Engineer: The target is a RidA family protein from Archaea, with this sequence: MKKEAVKTGPAPLGLPFSPAVRFGELLFVSGQGPIDKSGKVILGDITTQTKATLENLKRILEAAGSNMDCVLQTTVYLRDLAEYSGMNEAYSSFFHDPKPARTTVQAGNLLFGMKVEVQGIAYVPEKQKQ

The starting nanobody is: QVQLVESGGGLVQAGGSLRLSCAASGFTFSDYAMGWYRQAPGKQRELVAAIYFDGIANYADFVEGRFTISRGNAKNTVYLQMNSLSVEDTAVYYCATLRFEGAELIALYWGQGTQVTVSS

Predicted structure:
């Protein structure tokens, strides 16, 4: 069994990392930030940035044949832990039970006024049986 | 064709100032974040400062408030004002176009570089 880079959009840039990697049923997604489709930081409060970040995670999962209900684990990096409650408020609307396992920590810094970054591990579901 | 042309480098005494400029052409300047990197002999190229298209900027920790990045979108130019220079700032300085991929900041295109030499 070999790991495979997952195609998540147009031909990739010469990146030093894969946007997502699949190994068997598991999918490992690179950290996502509050970035719009044109590569611009979505400026705003923690609620706005968390929603944008999780929409980006959702988009990559769906491109890989997964979805938010298939997320097993998230890692949440906050620029400032004082914003933990605001992050939780936005985060809670993206996941159904059973919720993914989660780690939340304060990062030393994030770029361009990003308040939040989220990394995810998911599985890729098989076709449903009738 | 994408071109980035740096200028304003040179020799300066410690404690002095320089202003670097990077003239950009061949792309829609306002769609990109821009950055200044530097490379001293025998060292890896490192980010000095980056500026978003709306003027929000980030700086490497070693800058310690001494440098200011700015951009003139109407002139397709990014600037680096460098104050309180020390010998450790001696390097070739490069302009780059930047884009986020996920949460990572990636340089797409590079200029040729301008030498900054700080004498003691």
């Amino acid at each position: 069994m070999k790991k495979e880079a997952v195609k998540t959009g147009p031909a990739p840039l010469g990146l030093p990392f894969s946007p997502a990697v699949r190994f068997g049923e598991l999918l490992f997604v690179s950290g996502q930030g509050p970035i719009d489709k044109s590569g611009k930081v979505i400026l705003g409060d923690i609620t706005t940035q968390t929603k944008a970040t999780l929409e980006n995670l959702k988009r990559i999962l769906e491109a890989a044949g997964s979805n938010m209900d298939c997320v097993l684990q998230t890692t949440v990096y906050l620029r400032d832990l004082a914003e933990y409650s605001g992050m939780n408020e936005a985060y809670s609307s993206f996941f159904h039970d059973p919720k993914p396992a989660r780690t939340t920590v304060q990062a030393g810094n994030l770029l361009f006024g990003m308040k939040v970054e989220v990394q995810g591990i998911a599985y890729v579901p098989e076709k449903q049986k009738q | 064709q994408v071109q980035l042309v740096e200028s304003g480098g040179g020799l300066v005494q410690a404690g002095g100032s320089l202003r670097l400029s990077c003239a950009a052409s061949g792309f829609t300047f306002s769609d990109y974040a821009m950055g200044w990197y530097r490379q001293a002999p025998g060292k890896q190229r490192e980010l000095v400062a980056a500026i978003y298209f709306d003027g929000i900027a980030n700086y490497a920790d070693f800058v310690e408030g001494r440098f200011t990045i700015s951009r003139g979108n109407a002139k397709n130019t990014v600037y680096l004002q460098m104050n309180s220079l020390s010998v450790e700032d001696t390097a070739v300085y490069y302009c780059a176009t930047l884009r986020f991929e996920g949460a990572e900041l990636i340089a797409l295109y590079w200029g040729q570089g301008t030498q900054v030499t700080v004498s003691s």

Analyst: Every structure and binding verdict here comes from computation, not experiment.

Engineer: Numbering each chain sequentially, what does the binder replacement F100L do in CDR3?

Analyst: It leaves predicted binding about the same, so the starting design remains the parent, the best design so far. Phe100 rests against target Ile35, Val41, Leu111, Phe112 and Met114, and leucine gives up Val41 and Met114. Gains elsewhere may compensate: binder Asn58 hydrogen-bonds to the backbone of target Leu110, and binder Ala103 meets target Gln32.

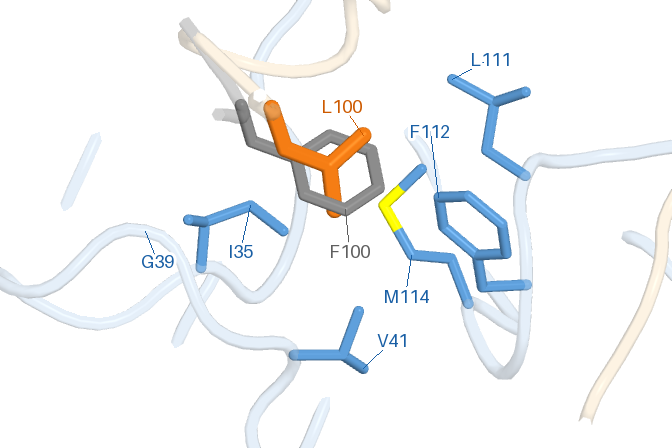
F100L is shown with the old side chain gray, the new one orange and target residues blue, including Ile35, Val41, Leu111, Phe112 and Met114. The close-ups each come from a single predicted structure, whose polar contacts are dashed; the text goes by what most predictions agree on, which may be fewer bonds.

Engineer: What about Y52S, in CDR2?

Analyst: That is predicted to boost binding, and it becomes the parent. Tyr52 touches target Val41 and Phe112 and hydrogen-bonds to the Val41 backbone. Serine keeps only Phe112, and binder Arg99 loses its bond to the backbone of target Lys37. However, binder Ala33 now reaches target Phe112 and binder Ala103 reaches target Gln32, suggesting that a small side chain lets neighboring loops settle closer.

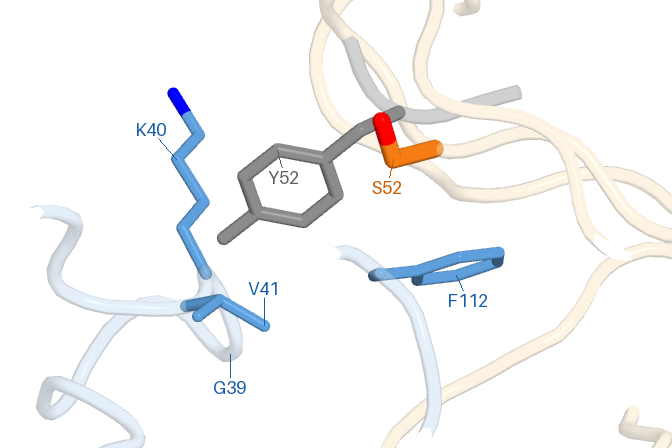
Y52S is shown beside target Lys40, Val41 and Phe112.

Engineer: How does N58D fare?

Analyst: Expected affinity hardly moves, and the parent stays. Both side chains lie against target Leu111 and Phe112 and hydrogen-bond to the Phe112 backbone. Aspartate adds a hydrogen bond to target Asn109, perhaps offset by the cost of stripping water from a charged group.

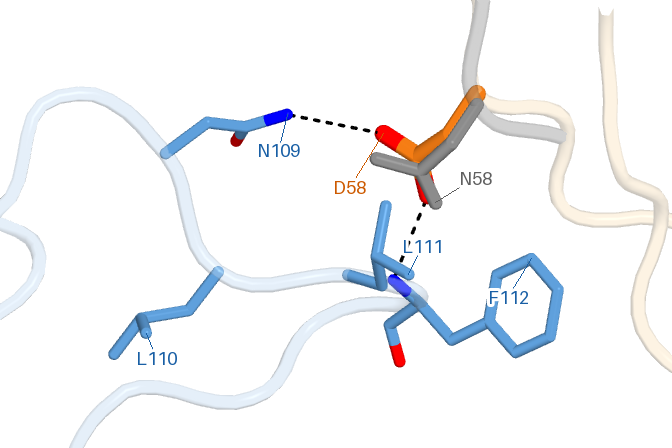
N58D is shown with target Asn109, Leu110, Leu111 and Phe112.

Engineer: And I51W?

Analyst: It is computed to be unfavorable and is dropped. Either residue only grazes target Phe112, so the effect looks indirect. Binder Asp31 loses a salt bridge to target Lys40, and binder Ala33 leaves target Phe112. The bulky indole may displace CDR1, where those binder residues sit.

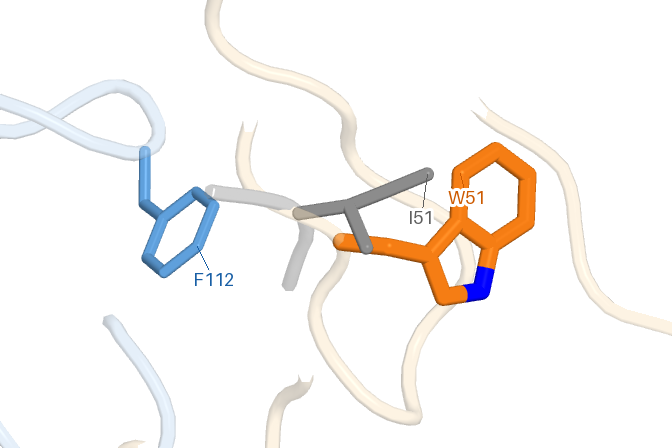
I51W is shown near target Phe112.

Engineer: What does F100L do on the parent carrying Ser52?

Analyst: Here it is expected to enhance affinity, and it is carried forward. Leucine again gives up target Val41, but retains Met114 along with Ile35, Leu111 and Phe112. Binder Gly102 gains a backbone-to-backbone hydrogen bond with target Gly33. Binder Asn58 bonds to the backbone of target Leu110, while no longer packing against Phe112. The parents in the two F100L steps differ only at position 52, so leucine's benefit appears to depend on that residue.

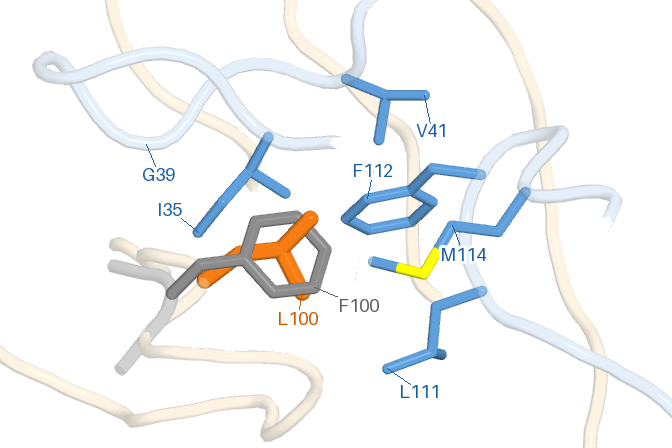
F100L is shown among target Ile35, Val41, Leu111, Phe112 and Met114.

Engineer: What comes of E104G, further along CDR3?

Analyst: The variant is less likely to bind, by the model, so Glu104 stays. Glutamate leans on target Phe17, whereas glycine loses that contact and merely brushes target Leu111. Glycine also makes a loop more flexible, which could raise the cost of holding its bound shape.

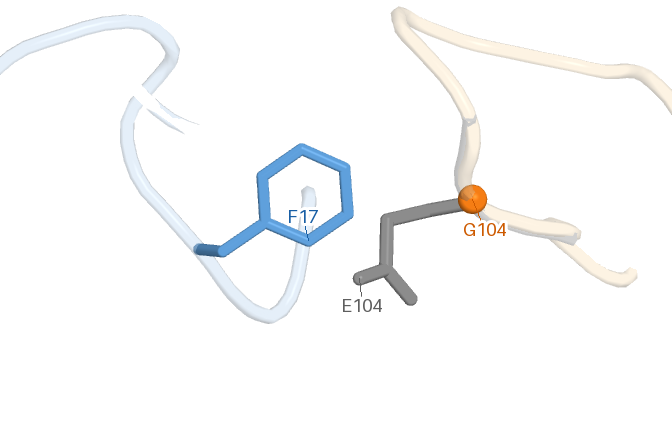
E104G is shown next to target Phe17.

Engineer: How about S52K?

Analyst: It is predicted to diminish binding sharply and is discarded. Ser52 sits against target Phe112, but the lysine variant yields no reliable bound arrangement, so there are no new contacts to compare. A long, charged side chain plausibly fits poorly beside that aromatic ring.

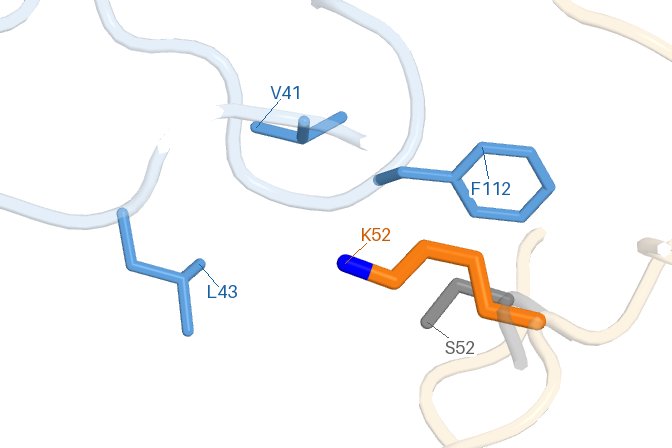
S52K is shown with target Val41, Leu43 and Phe112.

Engineer: And at the neighboring position, F53E?

Analyst: This step is computed to be favorable and gives the new parent. Both residues lie against target Lys40. That lysine loses its salt bridge with binder Asp31 and forms one with binder Asp54, while binder Glu101 slips off target Leu15. Extra negative charge may suit the lysine's surroundings, but Glu53 makes no salt bridge itself, so the benefit could also come from local rearrangement.

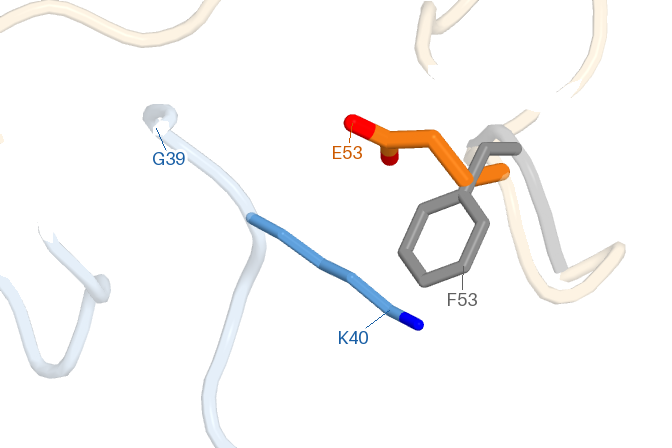
F53E is shown beside target Gly39 and Lys40.

Engineer: What happens with L100F, putting phenylalanine back?

Analyst: That is expected to reduce affinity, so leucine remains. The ring regains target Val41, and binder Glu101 returns to target Leu15. But binder Gly102 and Arg99 lose their hydrogen bonds to the backbones of target Gly33 and Ser38, respectively, and binder Ala103 leaves target Met114. The larger residue seems to buy its own contact at the expense of the loop's fit.

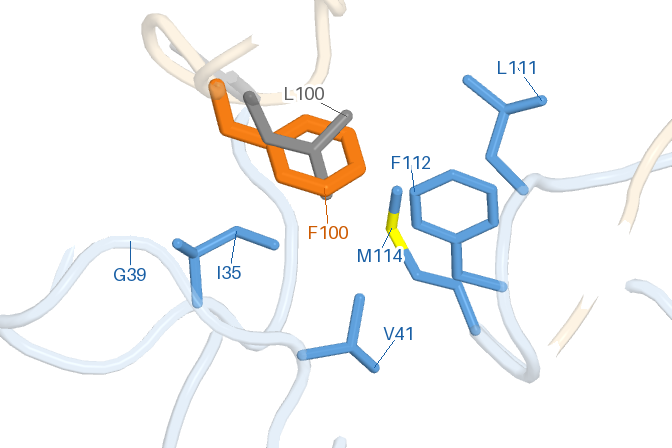
L100F is shown among target Ile35, Val41, Leu111, Phe112 and Met114.

Engineer: What does A103K do?

Analyst: By the model, it makes the nanobody less likely to bind, and it is not kept. Ala103 nestles against target Gln32, Met114 and Glu117, with its backbone hydrogen-bonded to that of target Gly31. Lysine forms a salt bridge with Glu117, but loses Gln32 and the Gly31 bond. Binder Gly102 also loses its bond to target Gly33, and binder Leu100 lifts off target Leu111 and Met114. The salt bridge and gains at binder Asn58 and Glu101 apparently cannot repay that disruption.

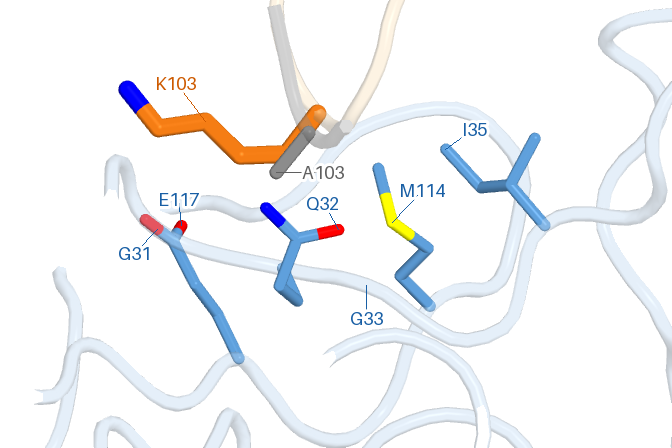
A103K is shown with target Gly31, Gln32, Gly33, Met114 and Glu117.

Engineer: And D54G, in CDR2?

Analyst: It is computed to be roughly neutral, leaving the parent in place. Glycine gives up aspartate's salt bridge with target Lys40 and its contact with target Leu43, and binder Arg99 loses its bond to target Ser38. Meanwhile binder Asp31 pairs with that lysine again, and binder Glu101 regains target Leu15. The lysine seems able to use either acidic partner.

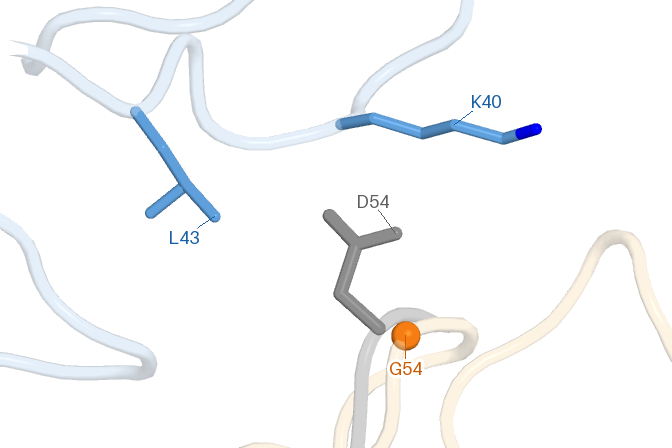
D54G is shown near target Lys40 and Leu43.

Engineer: How does S52F turn out?

Analyst: It is expected to reduce affinity greatly, so serine stays against target Phe112. The variant has no trustworthy placement on the target, and contacts cannot explain the result. Crowding is a reasonable guess. The similarly large starting tyrosine does have a bound arrangement, perhaps because its hydroxyl can bond to the backbone of target Val41, an option phenylalanine lacks.

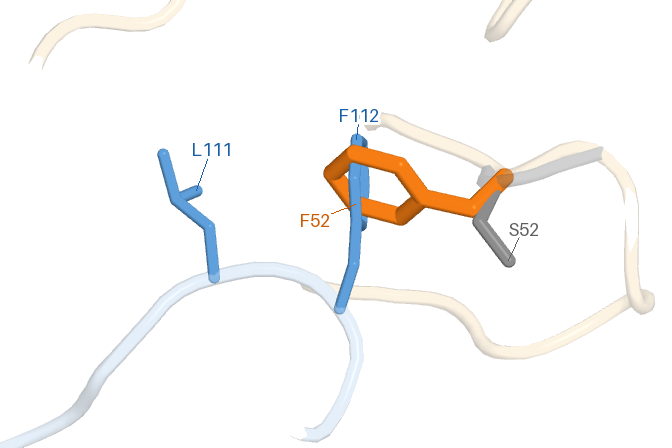
S52F is laid onto the earlier design's pose, with target Leu111 and Phe112.

Engineer: What about E53W?

Analyst: The variant is about as likely to bind as the parent, by the model, and Glu53 is retained. Tryptophan keeps target Lys40 and adds Val41 and Phe112, while CDR3 gains contact with target Leu15 and Pro16. The lysine's salt bridge passes from binder Asp54 to Asp31. Against that, binder Arg99 and Gly102 lose their hydrogen bonds to target Ser38 and Gly33. Broader packing appears to balance those losses, so this position need not be acidic.

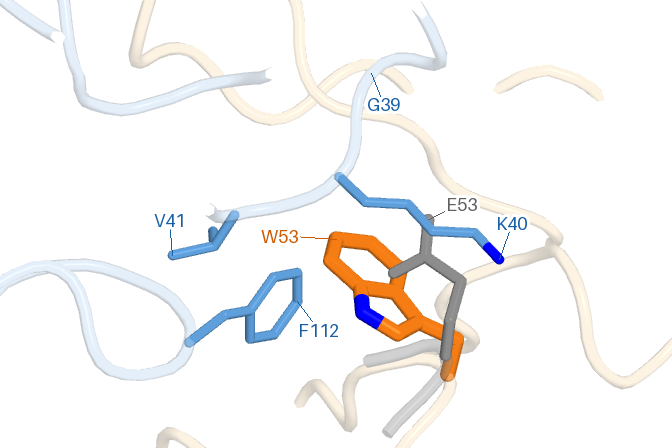
E53W is shown beside target Lys40, Val41 and Phe112.

Engineer: What is the effect of L105Y, in CDR3?

Analyst: It is computed to be strongly unfavorable and is set aside. Leu105 touches target Leu111 and Phe112, but tyrosine holds only Leu111. Binder Leu100 also loses target Leu111 and Met114, and binder Arg99 loses its bond to target Ser38. Despite new contacts from binder Asn58, Glu101 and Ile106, the larger, rigid ring probably pries apart the central hydrophobic cluster.

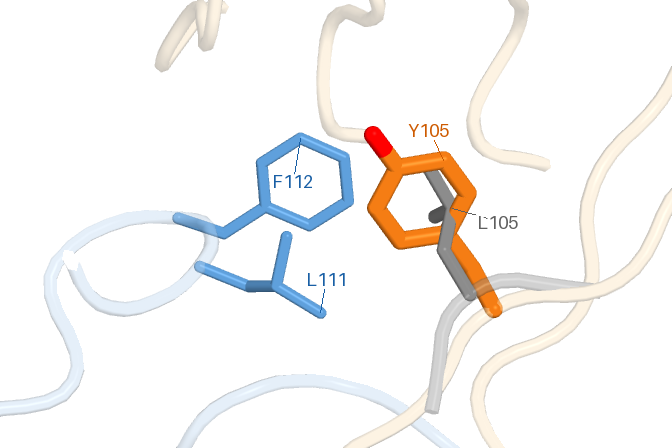
L105Y is shown with target Leu111 and Phe112.

Engineer: And E104A?

Analyst: Predicted binding is essentially unchanged, and the parent stands. Alanine rests on target Phe17 just as glutamate does. Taken with the glycine step, this suggests that the charge is dispensable, and that a methyl group is enough to keep the contact or restrain the backbone.

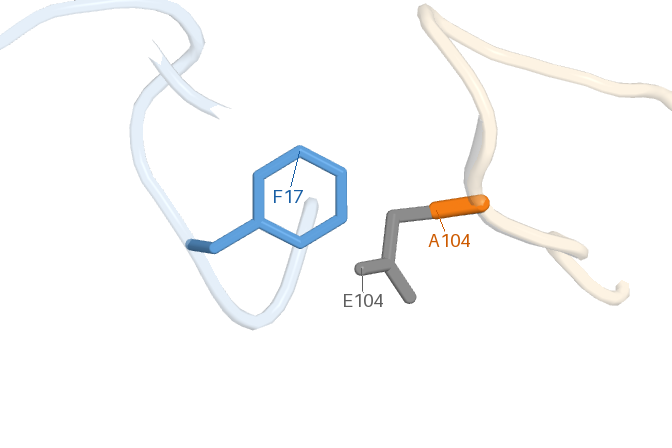
E104A is shown next to target Phe17.

Engineer: How does I51M compare?

Analyst: It makes little difference to expected affinity, so isoleucine stays. Both residues make only glancing contact with target Phe112, and no other contacts change. Flexible methionine presumably fits a space that tryptophan strains.

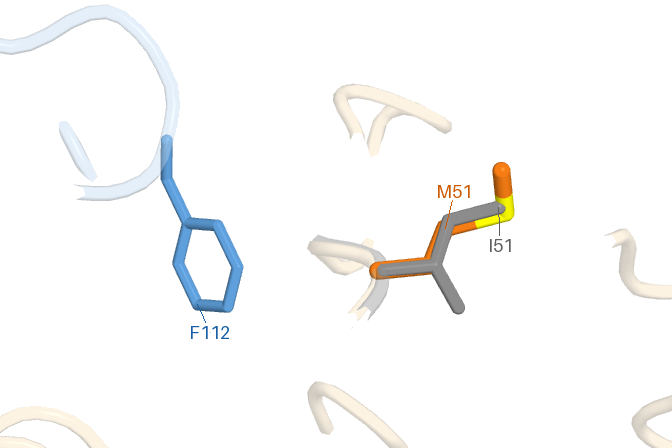
I51M is shown near target Phe112.

Engineer: Which design ranks best overall?

Analyst: The one carrying Y52S, F53E and F100L. It is far more likely to bind than the start, by the model, and its interface is predicted with confidence. Its sequence is: QVQLVESGGGLVQAGGSLRLSCAASGFTFSDYAMGWYRQAPGKQRELVAAISEDGIANYADFVEGRFTISRGNAKNTVYLQMNSLSVEDTAVYYCATLRLEGAELIALYWGQGTQVTVSS

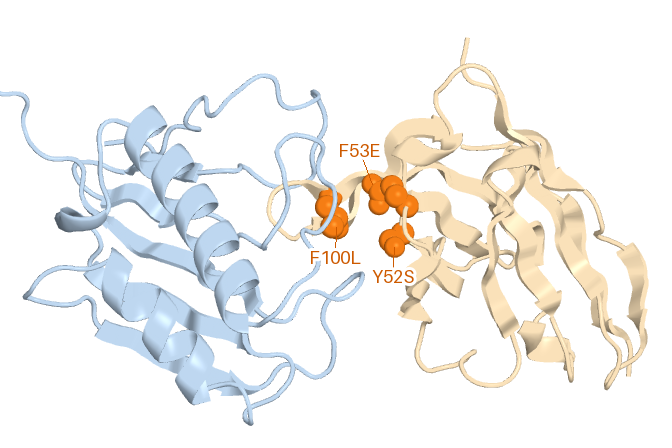
The whole final complex is shown with the target pale blue, the binder pale orange and the side chains from Y52S, F53E and F100L as orange spheres.

Engineer: So what does this target want from a binder?

Analyst: The predictions favor a close fit around target Leu111, Phe112 and Met114. Binder Leu100 and Leu105 supply aliphatic packing, while binder Ala33, Ala50, Ile56 and a small Ser52 gather around target Phe112, and asparagine or aspartate at binder position 58 bonds to its backbone. Compact binder Gly102 and Ala103 pair with the backbones of target Gly33 and Gly31, and binder Arg99 bonds to those of target Lys37 and Ser38.

Target Phe17 is covered by binder positions 101, 104 and 106, with alanine sufficient at 104. Near target Lys40 there is latitude: binder Asp31 or Asp54 can supply the salt bridge, and glutamate or tryptophan serves at 53.

The predictions weigh most heavily against lysine or phenylalanine at binder position 52 and tyrosine at 105. They also disfavor tryptophan at 51, lysine at 103, glycine at 104 and, once Ser52 is present, phenylalanine at 100.